# Antibody Fv design against a heavy-metal-associated domain

The target was a heavy-metal-associated domain-containing protein from Pseudomonadota.

Target sequence: MSTISTLEYQIGGMDCGSCAGTIRTAIERMPGVSEFNVSVARERMKLTLDESKTDRAKIEKVIKSLGFSPSALAGK

Starting Fv: VH: EVQLLESGGGLVQPGGSLRLSCAASGFTFSDYLMSWVRQAPGKGLEWVSAISPGGGRTYYADSVKGRFTISRDNSKNTLYLQMNSLRAEDTAVYYCAKLLGKFSVLGFWGQGTLVTVSS VL: DIQMTQSPSSLSASVGDRVTITCRASQSDDAAVNWYQQKPGKAPKLLIYADDMLESGVPSRFSGSGSGTDFTLTISSLQPEDFATYYCQQSYNGTITFGQGTKVEIK

A model of the two together, with the target as the first chain:
């Protein structure tokens, strides 16, 4: 029914000063992404995604293509 | 504006050595992985080496392992490539490149410096 | 190691043509394909990363697609400034690999 999801990921490999900015630049401009937050210290990324515009698998593919390891966080 | 300026190319005999430098500006150099990519005259692109932001991890193409050493000096915003035991097939334009994210995408490239290995 | 094979090695086309360049990886993996443009005497420039994400400032006539081992760069309406050599690239298992390049020439 709803195409809007709140997604949270653990992002392996966030050990660089450019990591958060690189991820933000790539993900924030993707269709349907809003309320984006990324933390290097916590190695976490959170966003609201309209899945009718961008598949969550594409979010994960982009993060992998930048050399990071996303793992979806279960539940809440 | 991001700028990468390679230098140190030139003519060298087989078996010789050469050190390339890449001066970086317009970004926080110490935050990024850096890479060398080469292109022989009239040929395609060949990846050579990469180095982590802190310098603690290095990566090499099989064709240069044991002969080339990548390094960086973050206090001088400079990337280096020490090339030893040079061969004719090392003749190429050598590009310095800034990676996006981790070890994946070559986001910005310098102008290149020519290395010629010839008797 | 992954080998990347581009096809064709060269092509001639007219302004306004649709141009398609293919890139085949020697084995299927999770690695994305990136695309670069290089004009004579100049350094390569990133066009597309993550299969189909346009780099900032790249015209929308460029597009990428693909899955498995087969990836495609398409120029929907070739412009005079698009005559260049194009390279595909993957990063996998500590190695960066380029295709051999495709030269796009004016007909």
């Amino acid at each position: 029914m709803s195409t809007i999801s709140t997604l949270e990921y653990q992002i392996g490999g966030m050990d660089c000063g450019s990591c958060a900015g690189t991820i933000r630049t790539a993900i924030e401009r993707m269709p349907g992404v809003s309320e984006f937050n990324v933390s290097v210290a916590r190695e976490r990324m959170k966003l609201t995604l309209d899945e009718s515009k961008t598949d969550r698998a594409k979010i994960e593919k982009v993060i992998k293509s930048l050399g990071f390891s996303p793992s979806a966080l279960a539940g809440k | 504006e991001v700028q990468l300026l390679e230098s140190g190319g030139g003519l060298v005999q087989p078996g010789g050595s050469l050190r390339l430098s890449c001066a970086a500006s317009g970004f926080t150099f110490s935050d990024y992985l850096m890479s060398w990519v080469r292109q022989a005259p009239g040929k395609g692109l060949e990846w050579v080496s990469a180095i982590s932001p802190g310098g603690g991890r290095t990566y090499y193409a099989d064709s240069v392992k044991g002969r080339f050493t990548i390094s960086r000096d973050n206090s001088k915003n400079t990337l280096y490539l020490q090339m030893n035991s040079l061969r004719a097939e090392d003749t190429a334009v050598y590009y310095c490149a800034k990676l996006l994210g981790k070890f994946s995408v070559l986001g910005f490239w310098g102008q290149g410096t020519l290395v010629t290995v010839s008797s | 190691d992954i080998q990347m094979t581009q096809s064709p090695s060269s092509l001639s086309a007219s302004v306004g043509d649709r141009v398609t360049i293919t890139c085949r990886a020697s084995q299927s993996d999770d690695a994305a394909v990136n695309w670069y443009q290089q004009k004579p005497g100049k350094a390569p420039k990133l066009l597309i990363y993550a299969d189909d994400m346009l780099e900032s400032g790249v015209p929308s006539r460029f597009s990428g697609s693909g899955s498995g081992t087969d990836f495609t760069l398409t120029i929907s309406s070739l412009q005079p400034e698009d005559f260049a050599t194009y390279y595909c690239q993957q990063s996998y298992n500590g190695t960066i690999t380029f295709g051999q390049g495709t030269k796009v020439e004016i007909k």

All structures and effects on binding described here were computed, not measured.

## Heavy-chain loops and CDR-L2

The first mutant changed H:tyrosine 32 to asparagine, H:lysine 102 to valine and L:methionine 53 to aspartate (H: and L: mark the sequentially numbered heavy and light chains; target residues have no prefix). In the starting template, H:Tyr32 touched Ser18, H:Lys102 paired with Asp15 and contacted Gly13 and Leu66 through Phe68, and L:Met53 lay against Met30 and Val62. Computed binding fell sharply. No reliable pose emerged, so contacts could not explain the loss.

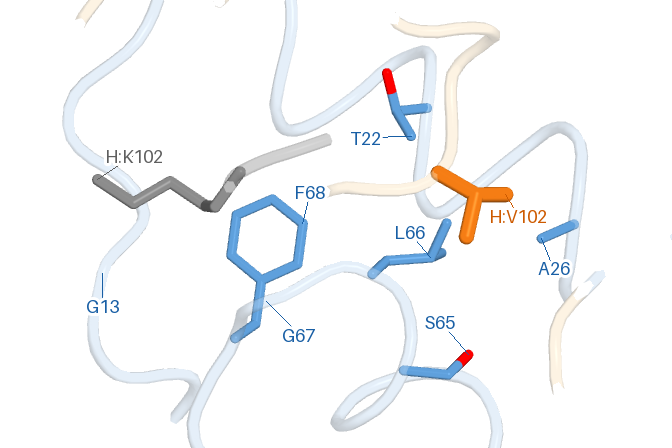
H:lysine 102 to valine, overlaid on the earlier pose near Gly13, Leu66 and Phe68, with the old side chain gray, the new one orange and target residues blue. Only one of the repeated predictions is pictured each time, with dashes for its possible hydrogen bonds; the text counts only contacts that most of the models share.

Next came L:serine 56 to glutamate, where the serine had grazed Arg29. The swap was predicted to be neutral and was not kept. Glutamate formed a salt bridge with Arg29, perhaps too exposed to water to add much.

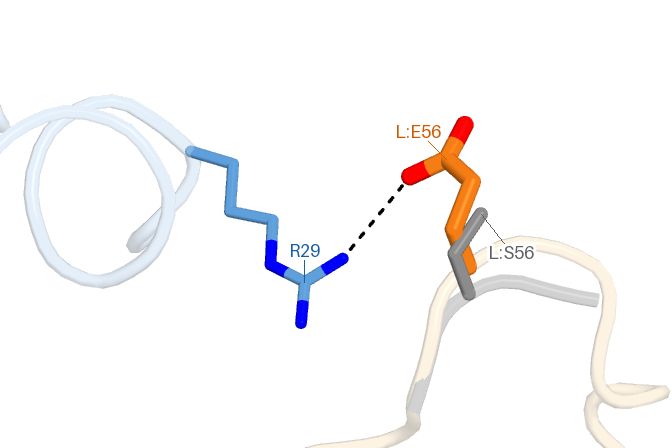
L:serine 56 to glutamate beside Arg29.

## Around Cys16

H:proline 53 to valine replaced a residue that only brushed Cys16. This was a far better predicted binder and became the template. Valine packed against Cys16, and H:Asp31 gained a backbone-to-backbone hydrogen bond with Ser18, suggesting a closer fit along this stretch.

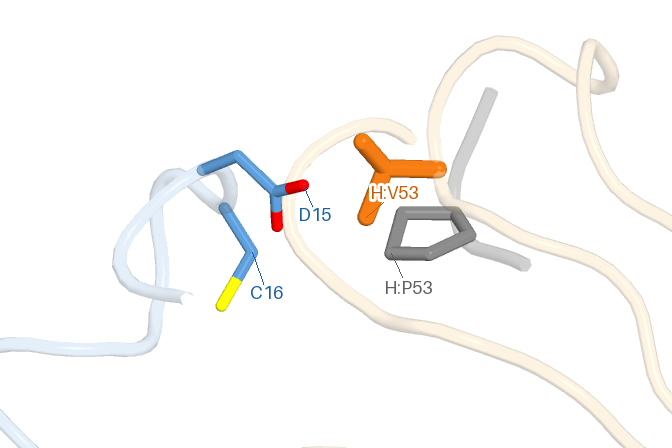
H:proline 53 to valine near Asp15 and Cys16.

The next mutant combined H:leucine 33 to tyrosine, H:valine 53 to aspartate and L:alanine 31 to methionine. Both old heavy-chain residues rested on Cys16, while the alanine skimmed Lys61. The calculation favored the set, and it was carried forward. H:Tyr33 and H:Asp53 still touched Cys16, the aspartate hydrogen-bonded to the Gly17 backbone, and L:Met31 reached Lys64. Salt bridges appeared from H:Arg57 to Asp15 and from L:Asp30 to Lys64. These polar links may have helped, though no swap could be credited alone.

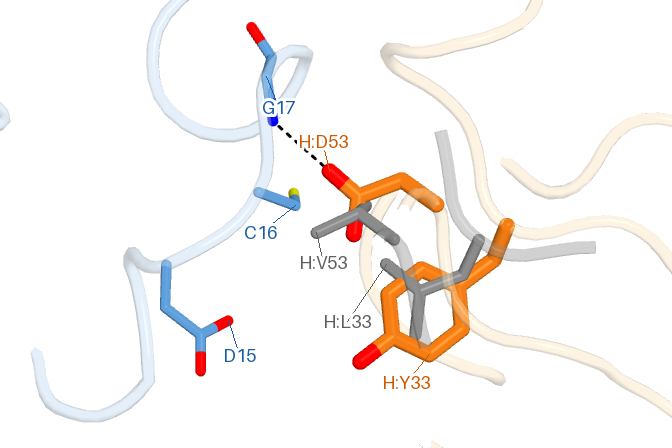
H:valine 53 to aspartate and H:leucine 33 to tyrosine near Asp15, Cys16 and Gly17.

H:aspartate 53 to tyrosine then altered the residue contacting Cys16 and Gly17. It was predicted to be very damaging and was dropped. Tyrosine still touched Cys16, but the Gly17 bond, one H:Asp31 bond to Ser18 and the H:Arg57 salt bridge disappeared. The ring was probably too bulky to let the loops sit close.

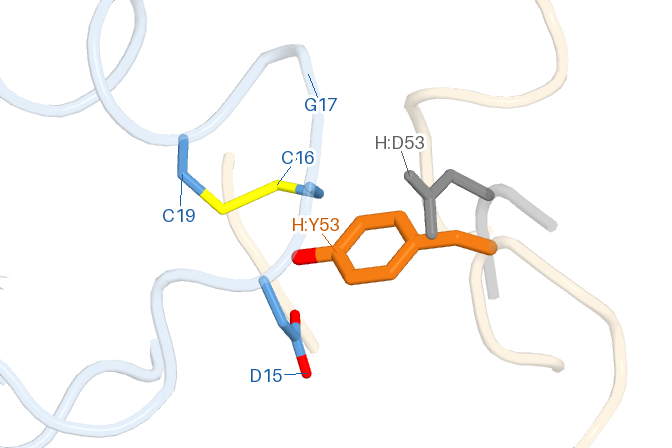
H:aspartate 53 to tyrosine near Asp15, Cys16, Gly17 and Cys19.

## CDR-H3 and its neighbors

H:tyrosine 33 to threonine, H:lysine 102 to asparagine and H:valine 105 to serine came together. The tyrosine had covered Cys16, the lysine had bridged to Asp15, and the valine had grazed Ser65 and Leu66. The mutant was strongly disfavored by the calculation, so the template stood. H:Thr33 and H:Ser105 made no lasting contact, while H:Asn102 held Gly13, Leu66 and Phe68 without the salt bridge. A looser hold on Asp15 and Cys16 was a plausible cause.

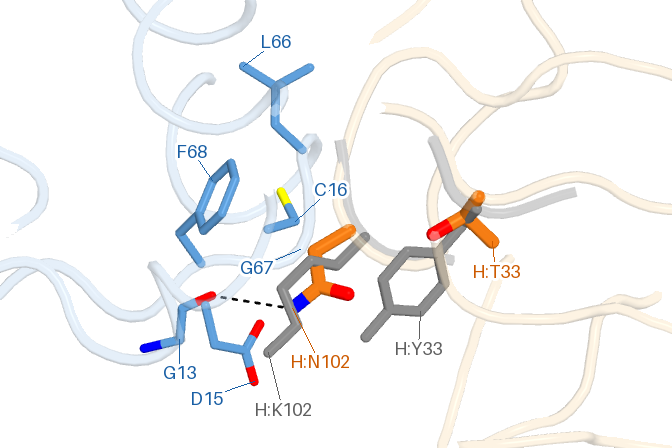
H:lysine 102 to asparagine and H:tyrosine 33 to threonine near Gly13, Asp15, Cys16 and Phe68.

Another mutant carried H:arginine 57 to histidine, H:lysine 102 to tyrosine and L:alanine 50 to methionine. Both basic residues had paired with Asp15, and the alanine had contacted Lys58 and Val62. It was a much poorer predicted binder and was discarded. The pose shifted, placing H:Tyr102 on Met30. L:Met50 still touched Lys58 and Val62, but both bridges to Asp15 were gone. The larger side chains may not have fitted the earlier arrangement.

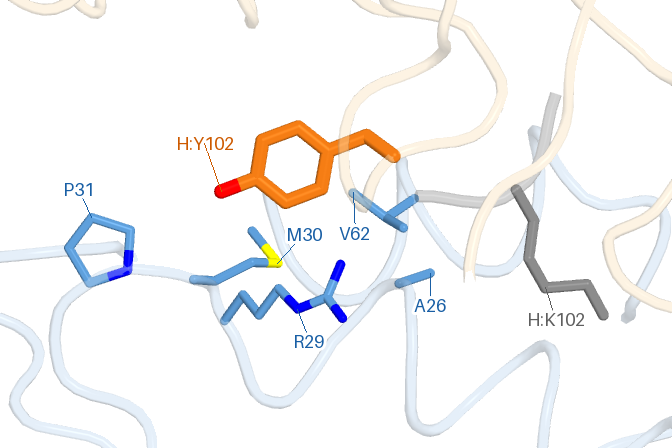
H:lysine 102 to tyrosine near Arg29, Met30 and Val62, with the old binder overlaid on the new pose.

H:tyrosine 32 to tryptophan, H:leucine 100 to tyrosine and H:serine 104 to threonine followed. The old residues had respectively touched Ser18, brushed Thr22 and Leu66, and bonded to the backbone of Ser65 and Leu66. Computed binding hardly moved, and the template was unchanged. The replacements kept those contacts, probably because the aromatic ring and the hydroxyl were conserved and H:100 was peripheral.

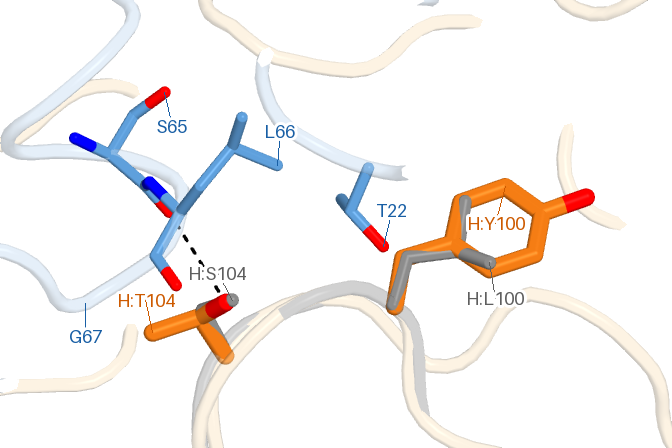
H:serine 104 to threonine and H:leucine 100 to tyrosine near Thr22, Ser65 and Leu66.

The next swaps were H:aspartate 31 to serine, H:aspartate 53 to histidine and H:glycine 101 to histidine. The aspartates had held Cys16 through Ser18, while the glycine skimmed Thr22, Leu66 and Phe68. Predicted to be highly damaging, the set was left behind. H:His101 bonded to the backbone of Gly13, Leu66 and Gly67, but H:Lys102 lost Gly13, H:Arg57 lost Asp15, and H:Ser31 and H:His53 scarcely reached the target. The new bonds apparently could not repay those losses.

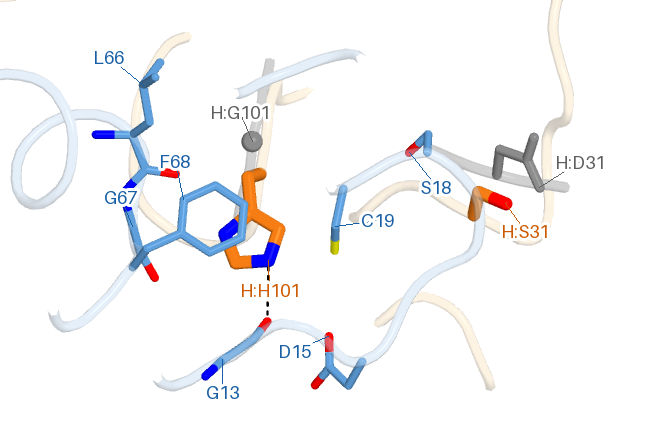
H:glycine 101 to histidine and H:aspartate 31 to serine near Gly13, Ser18, Leu66 and Phe68.

One mutant joined H:arginine 57 to lysine, H:lysine 102 to threonine, H:valine 105 to leucine and L:alanine 32 to proline. The first two had bridged to Asp15, and the others had lightly touched the helix around Ser65. Computed binding went up, making this the template. H:Lys57 kept a bridge to Asp15, against which H:Tyr33 now packed. H:Thr102 retained Leu66 and Phe68 and bonded to the Gly67 backbone, L:Pro32 lay against Lys64 and Ser65, and H:Leu105 stayed marginal. Together, these contacts may have outweighed the salt bridge lost at H:102.

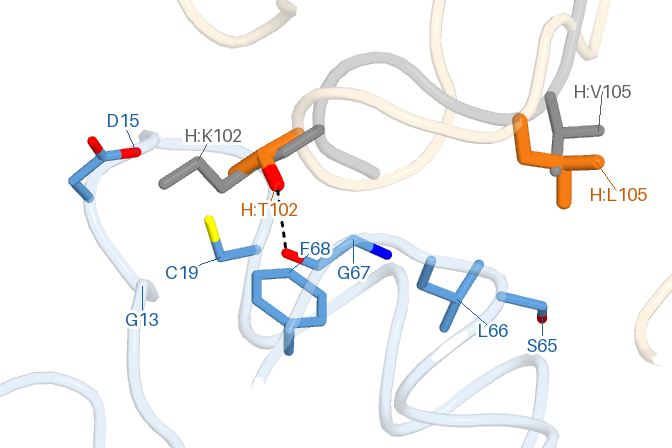
H:lysine 102 to threonine and H:valine 105 to leucine near Asp15 and Ser65 through Phe68.

H:aspartate 31 to lysine, H:aspartate 53 to tryptophan and H:threonine 102 to methionine replaced residues touching Cys16 through Ser18 and Leu66 through Phe68. The calculation heavily disfavored them, and none was kept. H:Lys31 preserved its backbone bonds, H:Trp53 spread over Asp15 through Gly17, and H:Met102 reached Cys16 and Cys19. Hydrogen bonds to Gly17 and Gly67 vanished, however, and broader packing seemed a poor substitute.

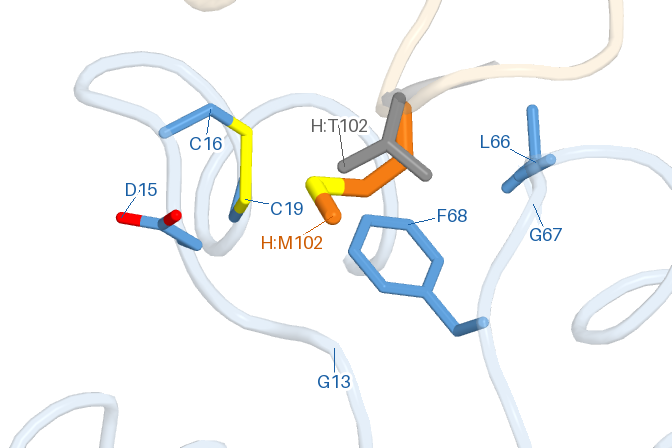
H:threonine 102 to methionine near Asp15, Cys16, Cys19 and Phe68.

Then came H:tyrosine 33 to arginine, H:aspartate 53 to glutamate, H:threonine 102 to serine and H:phenylalanine 103 to proline. The first pair had engaged Asp15 through Gly17, the threonine had held Leu66 through Phe68, and the phenylalanine had grazed Leu66 and Gly67. Computed binding dropped steeply, leaving the template in place. H:Arg33 and H:Pro103 made no stable contact, H:Glu53 only brushed Cys16, H:Ser102 lost Phe68, and the H:Lys57 bridge broke. Release of the Asp15 loop probably contributed.

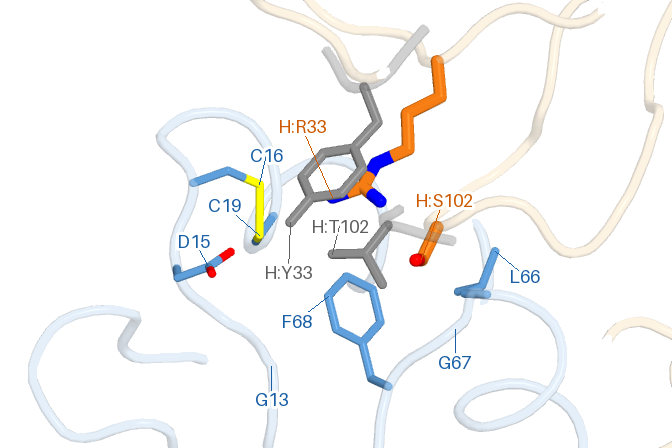
H:threonine 102 to serine and H:tyrosine 33 to arginine near Asp15, Cys16, Gly67 and Phe68.

H:threonine 102 to serine recurred with H:tyrosine 33 to serine, H:leucine 100 to phenylalanine and L:alanine 50 to glycine. Besides the threonine and tyrosine contacts above, the leucine had skimmed Thr22 and Leu66, and the alanine had rested on Lys61 and Val62. This far poorer predicted binder was set aside. H:Ser33 lost Asp15 and Cys16, H:Ser102 lacked the Gly67 bond, and H:Phe100 and L:Gly50 made only glancing contact. The smaller residues likely left gaps.

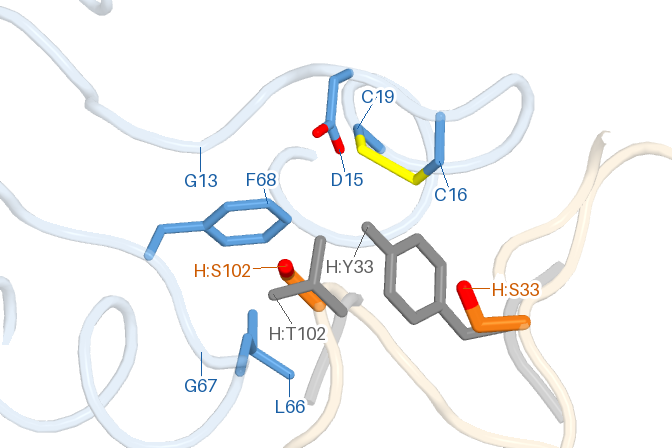
H:threonine 102 to serine and H:tyrosine 33 to serine near Asp15, Cys16, Gly67 and Phe68.

## The interface rim and CDR-H1

H:glycine 55 to serine changed a position with no lasting target contact. It was predicted to be tolerated, without gain, and was not adopted. Serine did not engage the target either, which probably explained the result.

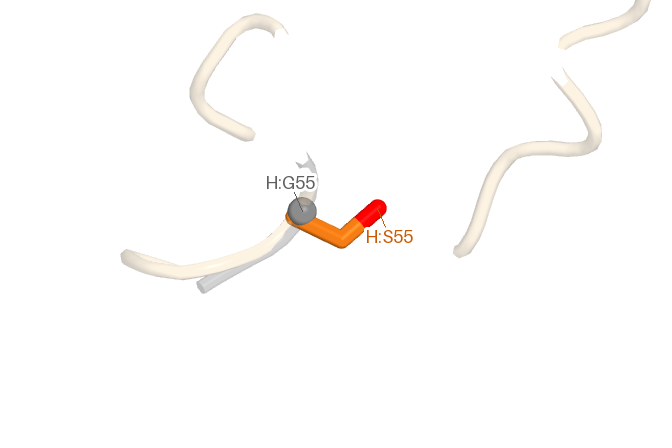
H:glycine 55 to serine, with no target residue close enough to show.

The same swap returned with H:phenylalanine 103 to isoleucine and L:tyrosine 92 to aspartate. Only the phenylalanine had touched the target, lightly, at Leu66 and Gly67. The combination was predicted to be advantageous and became the template. H:Ile103 grazed Gly67 and the other two stayed clear, so contacts did not explain the gain.

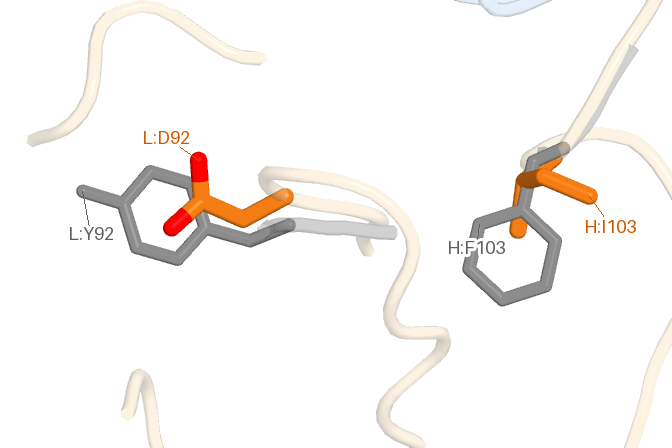
H:phenylalanine 103 to isoleucine and L:tyrosine 92 to aspartate, with no target residue close enough to show.

H:tyrosine 33 to glutamine replaced a side chain that hydrogen-bonded to Asp15 and lay over Asp15 and Cys16. Computed binding went far down, and tyrosine was retained. Glutamine hardly reached either residue, and L:Asp30 lost a backbone bond to Lys64. Since leucine had also packed here, a sizable nonpolar surface seemed to matter.

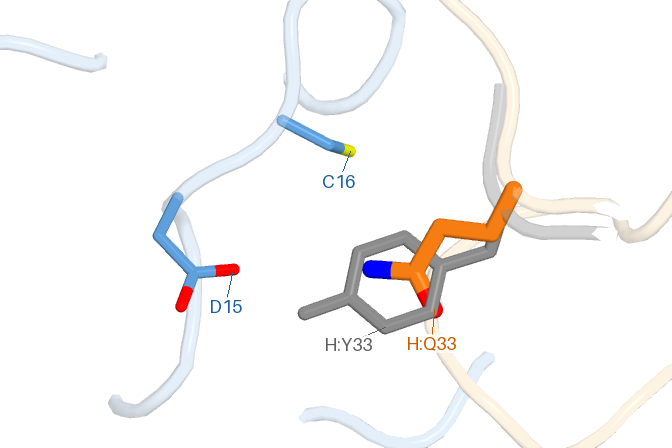
H:tyrosine 33 to glutamine near Asp15 and Cys16.

## The whole interface

The best design was the template that introduced H:Ser55, H:Ile103 and L:Asp92. It also carried H:Tyr33, H:Asp53, H:Lys57, H:Thr102, H:Leu105, L:Met31 and L:Pro32. It was a far better predicted binder than the start, with a confidently modelled interface.

Final Fv: VH: EVQLLESGGGLVQPGGSLRLSCAASGFTFSDYYMSWVRQAPGKGLEWVSAISDGSGKTYYADSVKGRFTISRDNSKNTLYLQMNSLRAEDTAVYYCAKLLGTISLLGFWGQGTLVTVSS VL: DIQMTQSPSSLSASVGDRVTITCRASQSDDMPVNWYQQKPGKAPKLLIYADDMLESGVPSRFSGSGSGTDFTLTISSLQPEDFATYYCQQSDNGTITFGQGTKVEIK

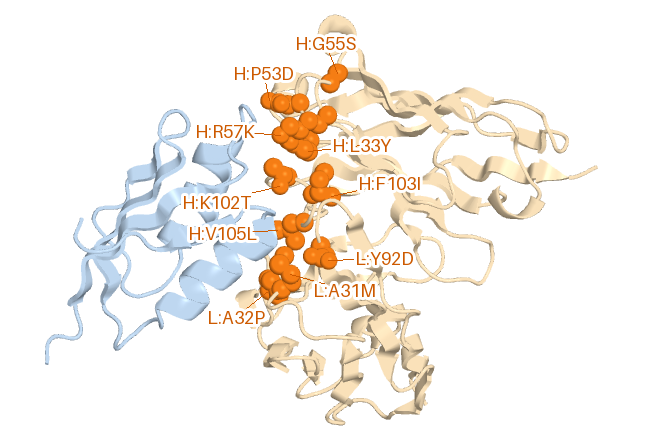
The final complex, with the target pale blue, the binder pale orange and side chains that differ from the start as orange spheres.

The predictions favored a close fit around Asp15 through Ser18: tyrosine at H:33 over Asp15 and Cys16, a compact residue at H:53 such as aspartate bonding to Gly17, a positive charge at H:57, and the H:31 backbone against Ser18. Along Ser65 through Phe68, they favored small hydroxyl side chains bonding to the target backbone, with threonine at H:102 and serine or threonine at H:104, although neither position was varied alone.

In the favored models, the light chain supplied nonpolar packing from L:Pro32, L:Ala50 and L:Met53, acidic partners for Lys61 and Lys58 at L:51 and L:52, and hydrogen bonds to Arg29. The clearest things to avoid, each isolated by a single swap, were a bulky tyrosine at H:53 and a flexible, polar glutamine at H:33. More broadly, the calculation disfavored extra contacts gained at the expense of existing hydrogen bonds to the target backbone.